# A minibinder against a streptococcal methyl-accepting chemotaxis protein

Target sequence: MKIKAFLIGGLASYLAFIAYQNKDKIISNLSEAKETKDQIQLDLNKIKANLALIQSEVEKIQTISDDLAYKLRVFNKETQPKINQIKERMEKYQ

Starting binder: NKRIERTIRRLKALARQVRRVKRRVKKYGRKYPGYPFFDYVGKILKLIEKKLARLFRRVKRIERIFKKYEIYIKIIKIV

This is the structural model for those sequences.
Amino acid sequence: MKIKAFLIGGLASYLAFIAYQNKDKIISNLSEAKETKDQIQLDLNKIKANLALIQSEVEKIQTISDDLAYKLRVFNKETQPKINQIKERMEKYQ
Amino acid sequence: NKRIERTIRRLKALARQVRRVKRRVKKYGRKYPGYPFFDYVGKILKLIEKKLARLFRRVKRIERIFKKYEIYIKIIKIV
Repeated sequence: MKIKAFLIGGLASYLAFIAYQNKDKIISNLSEAKETKDQIQLDLNKIKANLALIQSEVEKIQTISDDLAYKLRVFNKETQPKINQIKERMEKYQ
Repeated sequence: NKRIERTIRRLKALARQVRRVKRRVKKYGRKYPGYPFFDYVGKILKLIEKKLARLFRRVKRIERIFKKYEIYIKIIKIV
């Protein structure tokens, strides 16, 4: 009868001892996880900020690009008749 | 022109930073399974990678327009 109680008490004492020995590991692991979370959150915040800055710069460059694209279309419209005139002259005098 | 080159360098540098953080998030996601923070950040980094790819393609298209304009300016100087 008391052998079962003794084995249960011994097992409970062993489990309590193992949990106590792992207490510092558990606390250290939670501290490391929190520190890592904080570092990753900081890095994520920096990434978001840099992304926003780059997006803003790309929008500014896009506006300049749209203006240049318009100027290229106008240039093509103005030069195409002159190119055609040159081609017609060259064909005539062959 | 220098502005576009600088923007491309910044995009590449940011992509490297995102990959570094992504590797760390994967490492600690395996070390602390069931801790939802690492899965959450992993999803955000995936979205940021998609945004970076779109921005890079957009900047490359802009670069082509600037290069065309440089050629047309040289043509104008000859004519």

The target is a Streptococcus methyl-accepting chemotaxis protein, possibly a single domain of it. Its helical site offers a long hydrophobic stripe, including I40, L44, I47, L51, I54, V58, I61, L68 and L72, bordered by polar and charged residues. The 79-residue binder lays two helices, joined by a loop, along this stripe.

All structures and binding effects here are computed predictions, not experimental findings. Each variant is built on and compared with the parent, the best design so far. Residues belong to the binder unless marked as the target's.

## The loop and the two helices

Do V18M, F37M and I75M help or harm binding? V18 packs against target I47 and F37 against target K37, I40 and Q41, while I75 has no steady partner.

Result: They are predicted to harm it greatly, and no reliable pose emerges. Flexible methionines may fit the stripe less well than the stiffer originals.

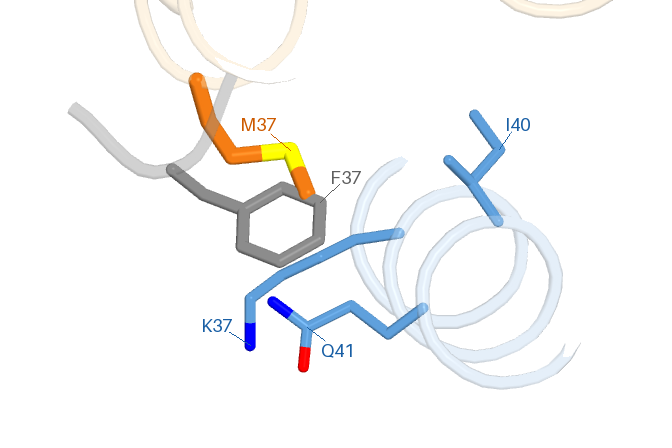
F37M beside target K37, I40 and Q41, with the old side chain gray, the new one orange and target residues blue. Throughout, dashed lines are the polar contacts of just the one model drawn; only those that persist from model to model count as bonds in the text.

Do K31R, Y32V and F38M compromise binding? K31 forms a salt bridge with target E32, Y32 hydrogen-bonds to that glutamate and touches target A33, and F38 covers target T36 and I40.

Result: Yes, predicted binding is severely compromised, with no dependable placement. Losing aromatic bulk around the loop is a possible cause.

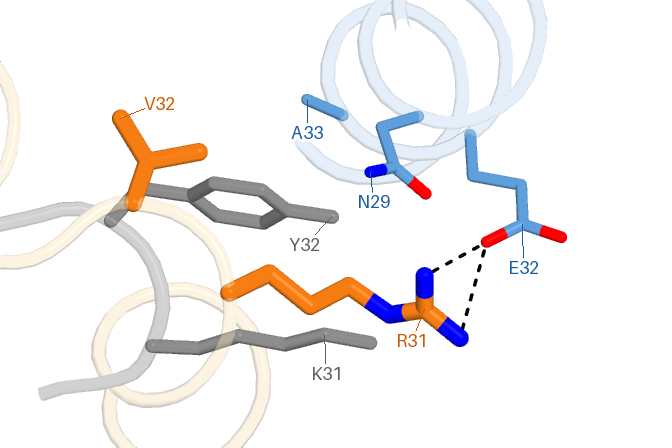
K31R and Y32V near target N29, E32 and A33.

Should we expect V21R, I62T and I65F to boost binding? V21 meets target D43 and I47, I62 meets target I61, Q62 and S65, and I65 only grazes the target.

Result: No, expect a steep decline. The pose is uncertain, but putting charged or polar groups at hydrophobic packing positions probably costs something.

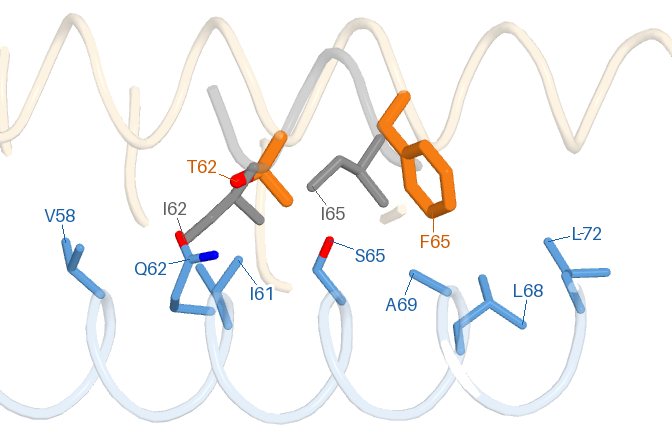
I62T and I65F along the target from V58 to L72.

Is the R3L, Y32L, F37Y variant a poorer binder than the parent? R3 pairs with target E57, Y32 hydrogen-bonds to target E32, and F37 lies across target K37, I40 and Q41.

Result: Yes, it is modelled as far poorer, without a trustworthy pose. Leucines cannot supply those polar bonds, although the added hydroxyl at 37 may also matter.

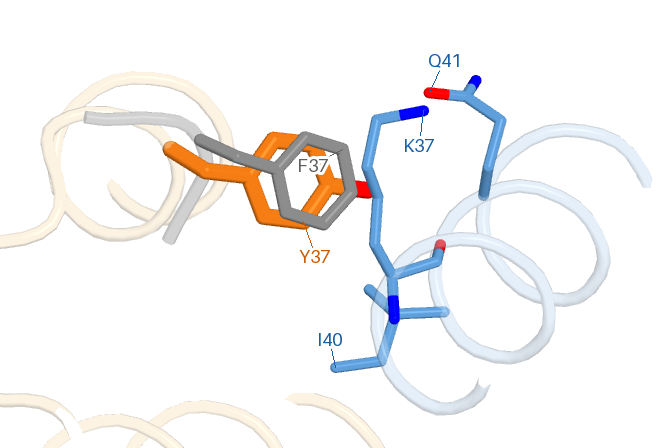
F37Y, laid onto the parent's pose, with target K37, I40 and Q41.

Do V21I, K51F and I76V hurt binding? V21 contacts target D43 and I47, K51 brushes target L51 and Q55, and I76 rests on target F75.

Result: Yes, they badly hurt predicted binding. No convincing complex forms, so contacts cannot explain the loss.

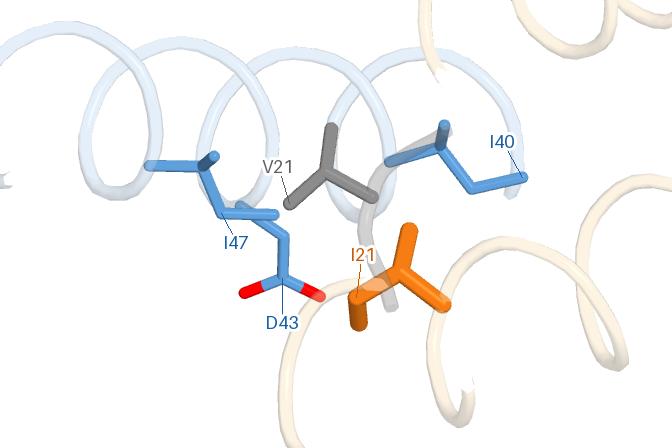
V21I beside target I40, D43 and I47.

## Helix 2 and its neighbors on the stripe

Do R58Q, I65V and Y72V help or harm binding? R58 touches target V58, pairs with target E59 and hydrogen-bonds to target Q62. I65 makes only glancing contact, and Y72 covers target L72, F75 and N76.

Result: They help predicted binding, and this variant becomes the parent. Q58 loses the salt bridge but keeps the hydrogen bond, V65 settles against target S65, L68 and A69, and V72 retains target L72 and F75. Smaller side chains may let the helix sit more snugly, though no single change can be credited.

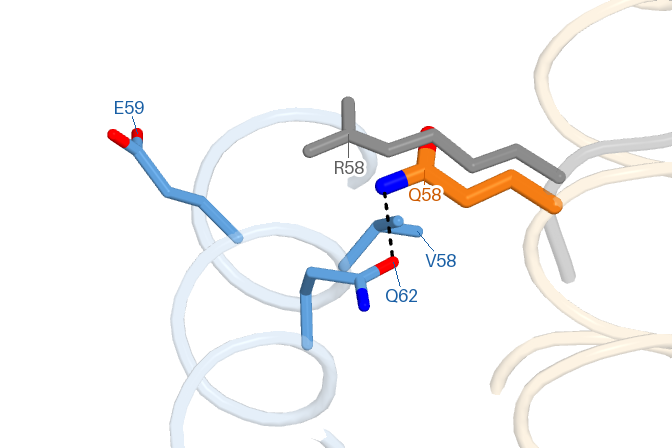
R58Q with target V58, E59 and Q62.

Do K51E, L55F and F66L compromise binding? K51 touches target L51, L55 meets target Q55 and V58, and F66 spans target I61, I64, S65 and L68.

Result: Yes, computed binding drops sharply, and the binder cannot be placed reliably. Leucine may not replace the broad coverage of the ring at 66.

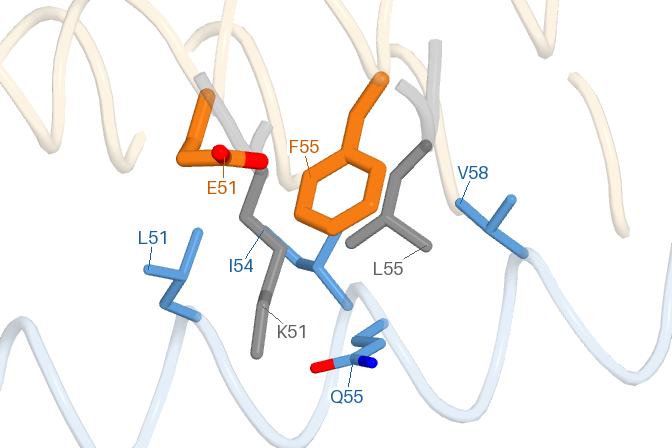
L55F and K51E near target L51, I54, Q55 and V58.

Should we expect a boost from R10K, L11I and Y69S? R10 and L11 lean on target I54, and Y69 on target L68, K71 and L72.

Result: No, expect about the same binding, so the parent stays. K10 and I11 still reach target I54, and S69 keeps target L68 and L72, suggesting that the ring at 69 is dispensable.

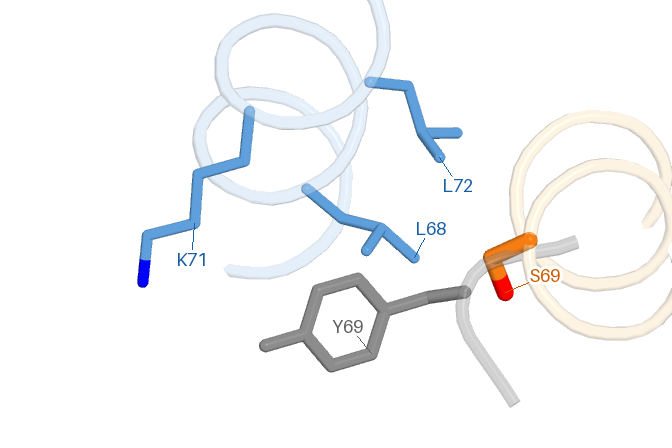
Y69S with target L68, K71 and L72.

Is the Y28L, I44V, F66M variant a poorer binder? Y28 touches target T36, I44 touches target L44, and F66 covers target I61, I64, S65 and L68.

Result: Yes, it is predicted to be much poorer. L28 adds target I40, but V44 only skims the surface and M66 loses target I61 and I64. Thinner packing along helix 2 is a plausible reason.

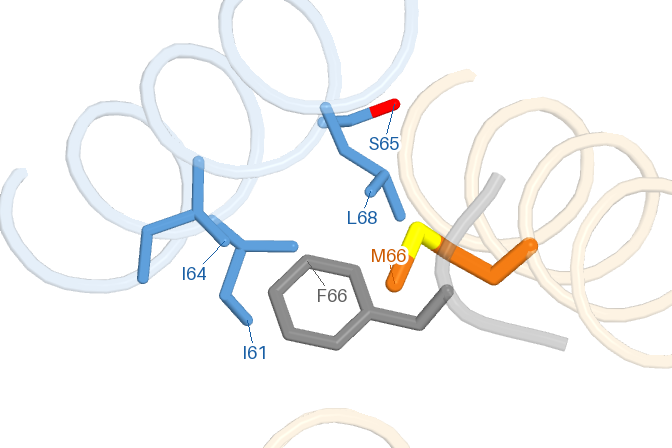
F66M against target I61, I64, S65 and L68.

## The hydrophobic seam and its flanks

Do V18I, R24F and F37W hurt binding? V18 meets target I47, R24 forms a salt bridge with target D43, and F37 contacts target K37, I40 and Q41.

Result: Yes, modelled binding weakens. I18 and W37 keep their partners, F24 trades the salt bridge for contact with target I40, and V41 loses target L44. Either the missing charge pair or the extra bulk could be responsible.

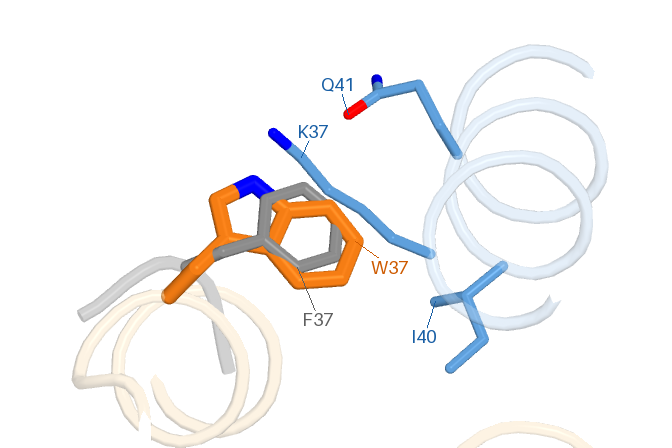
F37W beside target K37, I40 and Q41.

Do R10F, Y32R and I48L help or harm binding? R10 touches target I54, and I48 sits on target I47 and L51. In this parent, Y32 contacts target A33 and hydrogen-bonds to the backbone of target N29.

Result: They harm predicted binding considerably. F10 adds target N50, but R32 and L48 make only faint contact, and L14, Y35 and F37 shed partners. Both the loop and the central seam appear to loosen.

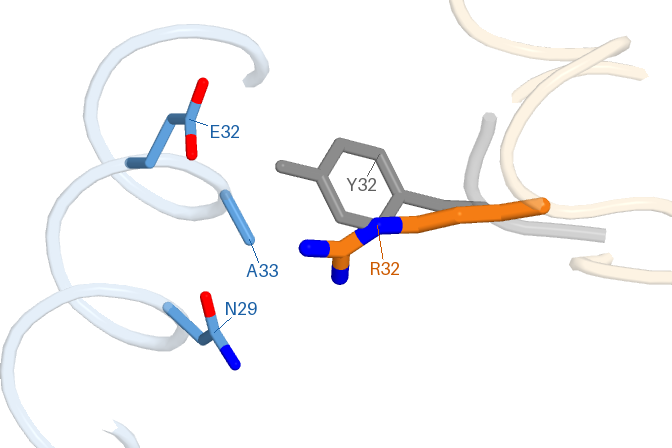
Y32R near target N29, E32 and A33.

Do R6P, L45Q and K68G compromise binding? The original residues lightly brush the target: R6 at E57, L45 at L44 and I47, and K68 at L72.

Result: Yes, a large loss is predicted. P6 and Q45 have no steady partners, G68 stays peripheral, and R3 loses its packing against target E57 and I61. Proline and glycine tend to destabilize helices, and L45 may support the binder's own core, so the damage could be structural.

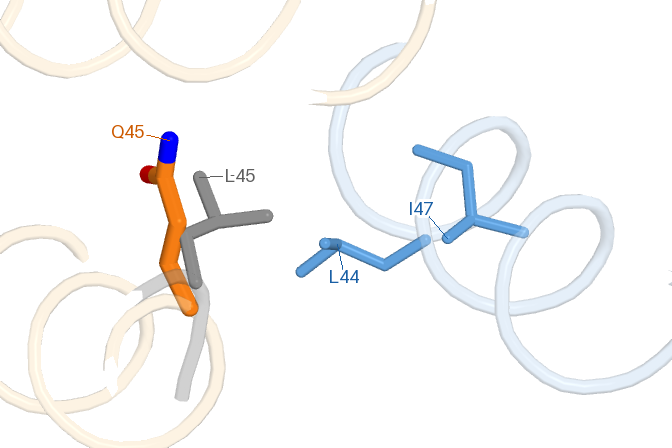
L45Q with target L44 and I47.

Should we expect L55F, V65A and Y69T to boost binding? L55 contacts target Q55 and V58, V65 meets target S65, L68 and A69, and Y69 covers target L68, K71 and L72.

Result: No, expect a decline. F55 gains target L51, but A65 disengages, T69 loses target K71, and V72 loses target L72 and F75. Alanine may be too small to keep this end seated.

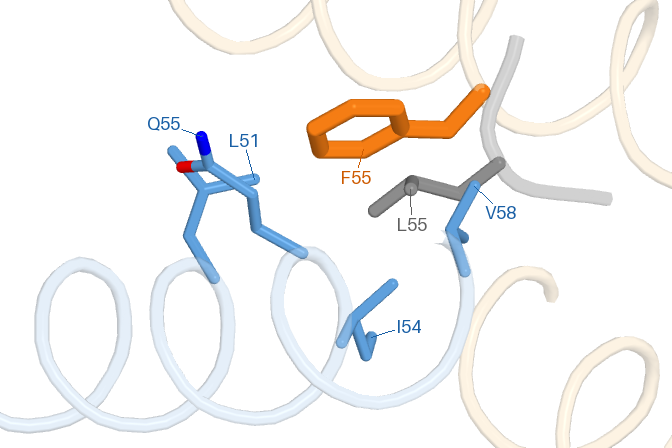
L55F among target L51, I54, Q55 and V58.

Is the Q17H, L55V, Y69W variant a poorer binder? Q17 touches target I47, L55 meets target Q55 and V58, and Y69 lies over target L68, K71 and L72.

Result: No, it is computed to be about equivalent and is not kept. H17 adds a hydrogen bond to target D43, V55 makes lighter contact, and W69 keeps the same partners. Gains and losses may cancel.

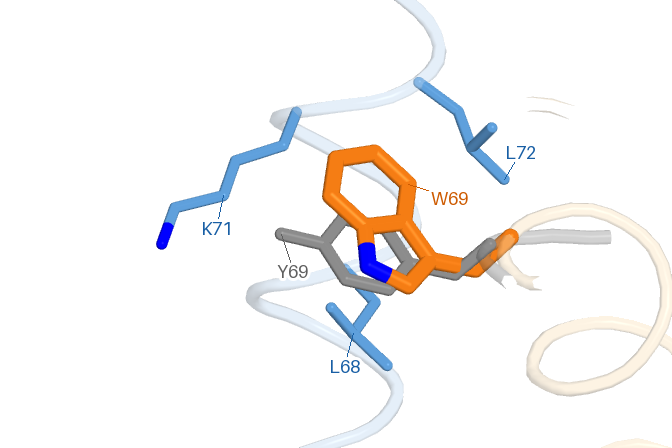
Y69W over target L68, K71 and L72.

## The polar border and the loop

Do Y32F, K51E and Q58R hurt binding? Y32 engages target N29 and A33, K51 touches target L51, and Q58 contacts target V58 and Q62.

Result: No, predicted binding is essentially unchanged, and the parent stays. F32 loses the backbone hydrogen bond but packs against target E32 and A33, E51 hydrogen-bonds to target Q55, and R58 regains the salt bridge with target E59. Exposed polar bonds compete with water, which may limit their value.

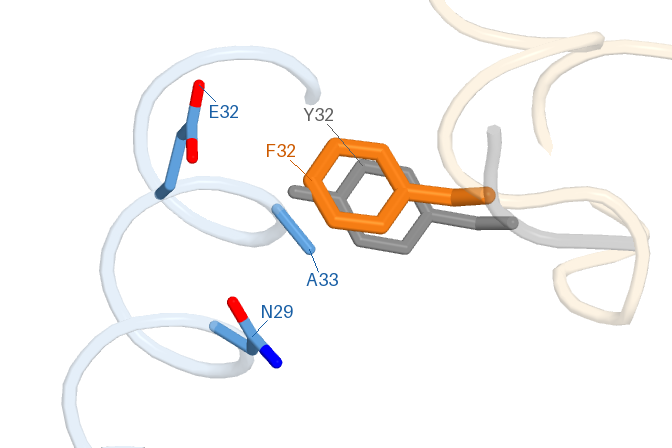
Y32F beside target N29, E32 and A33.

Do Y28A, I44E and K51E help or harm binding? The original residues rest on target T36, L44 and L51, respectively.

Result: They are predicted to help, and all three pass into the new parent. A28 only grazes the target, E44 forms a salt bridge with target K48, and E51 hydrogen-bonds to target Q55. The glutamates may also ease repulsion within this very positive binder. K51E has appeared before without a gain, so the benefit belongs to the combination.

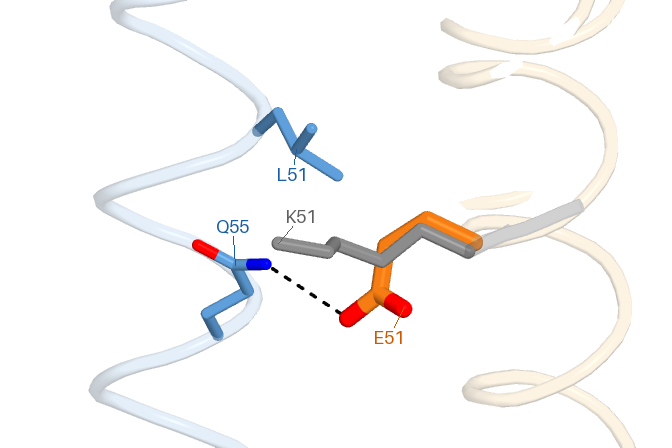
K51E with target L51 and Q55.

Do L11I, G29A and Y32F compromise binding? L11 meets target I54, G29 has no steady partner, and Y32 now hydrogen-bonds to target E32 while touching target A33.

Result: No, modelled binding is intact but no better, so the parent stays. I11 keeps target I54, A29 makes no lasting contact, and F32 preserves the ring's packing. The tyrosine hydroxyl seems to contribute little.

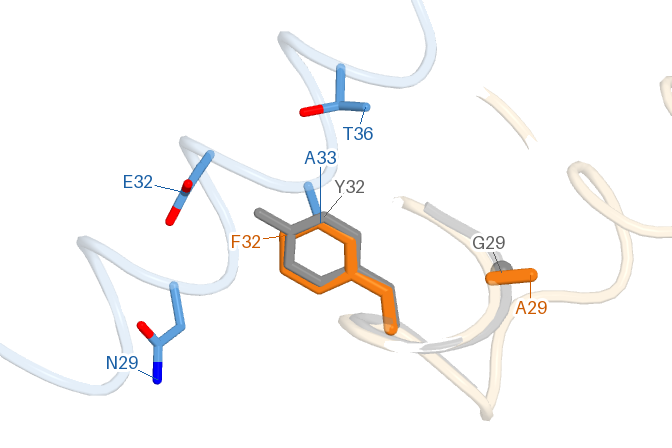
Y32F and G29A near target N29, E32, A33 and T36.

Should we expect a boost from Y32Q, L55G and I62F? Y32 contacts target E32 and A33, L55 meets target Q55 and V58, and I62 sits against target I61, Q62 and S65.

Result: No, expect a decline. F62 adds target V58, but Q32 hardly reaches target A33 and G55 loses contact. Lost packing and a more flexible helix probably outweigh the addition.

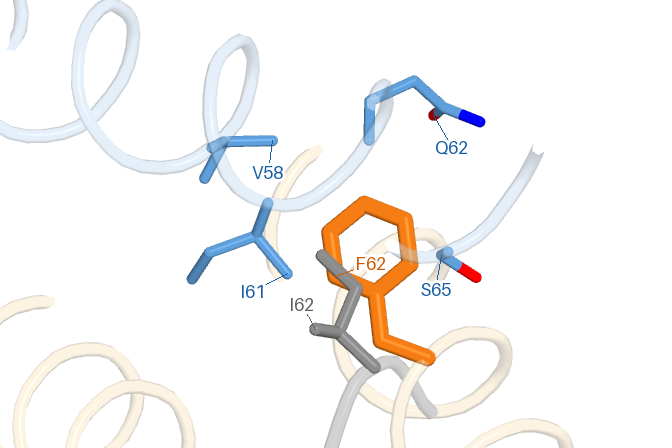
I62F among target V58, I61, Q62 and S65.

## The whole interface

The best design carries Y28A, I44E, K51E, R58Q, I65V and Y72V. It is predicted to bind better than the start, through a confidently modelled interface.

Final binder: NKRIERTIRRLKALARQVRRVKRRVKKAGRKYPGYPFFDYVGKELKLIEKELARLFRQVKRIERVFKKYEIVIKIIKIV

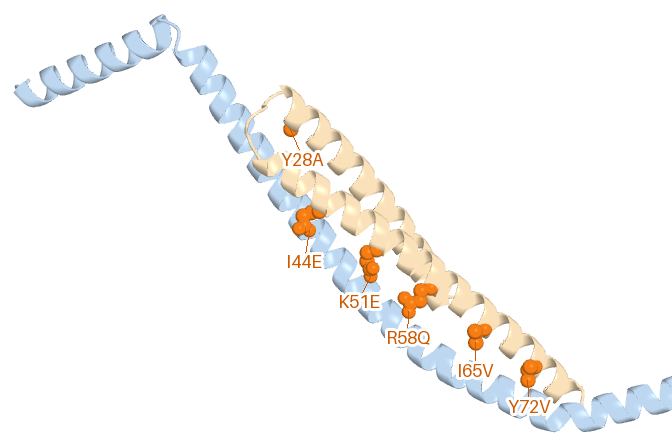
The final complex, with the target pale blue, the binder pale orange and side chains that differ from the start as orange spheres.

The predictions favor continuous hydrophobic coverage of the target's stripe. L14, V18, V21 and I48 surround target I47, F37 and F38 cover target I40, and L55, V59, I62 and F66 follow the target from V58 to L68. Because the changes come in groups, preferences at single positions remain inferences.

The favored designs keep tyrosine or phenylalanine at 32, phenylalanine at 37, 38 and 66, and compact valines at 65 and 72. Along the border, R3, R24, K31 and E44 complement target E57, D43, E32 and K48, while E51 and Q58 hydrogen-bond to target Q55 and Q62. Position 69 accepts both small and large side chains, and 28 can be alanine.

The predictions argue against polar residues in the central seam, against proline or new glycines within the helices, and against assuming that one hydrophobic side chain can stand in for another at a closely packed position.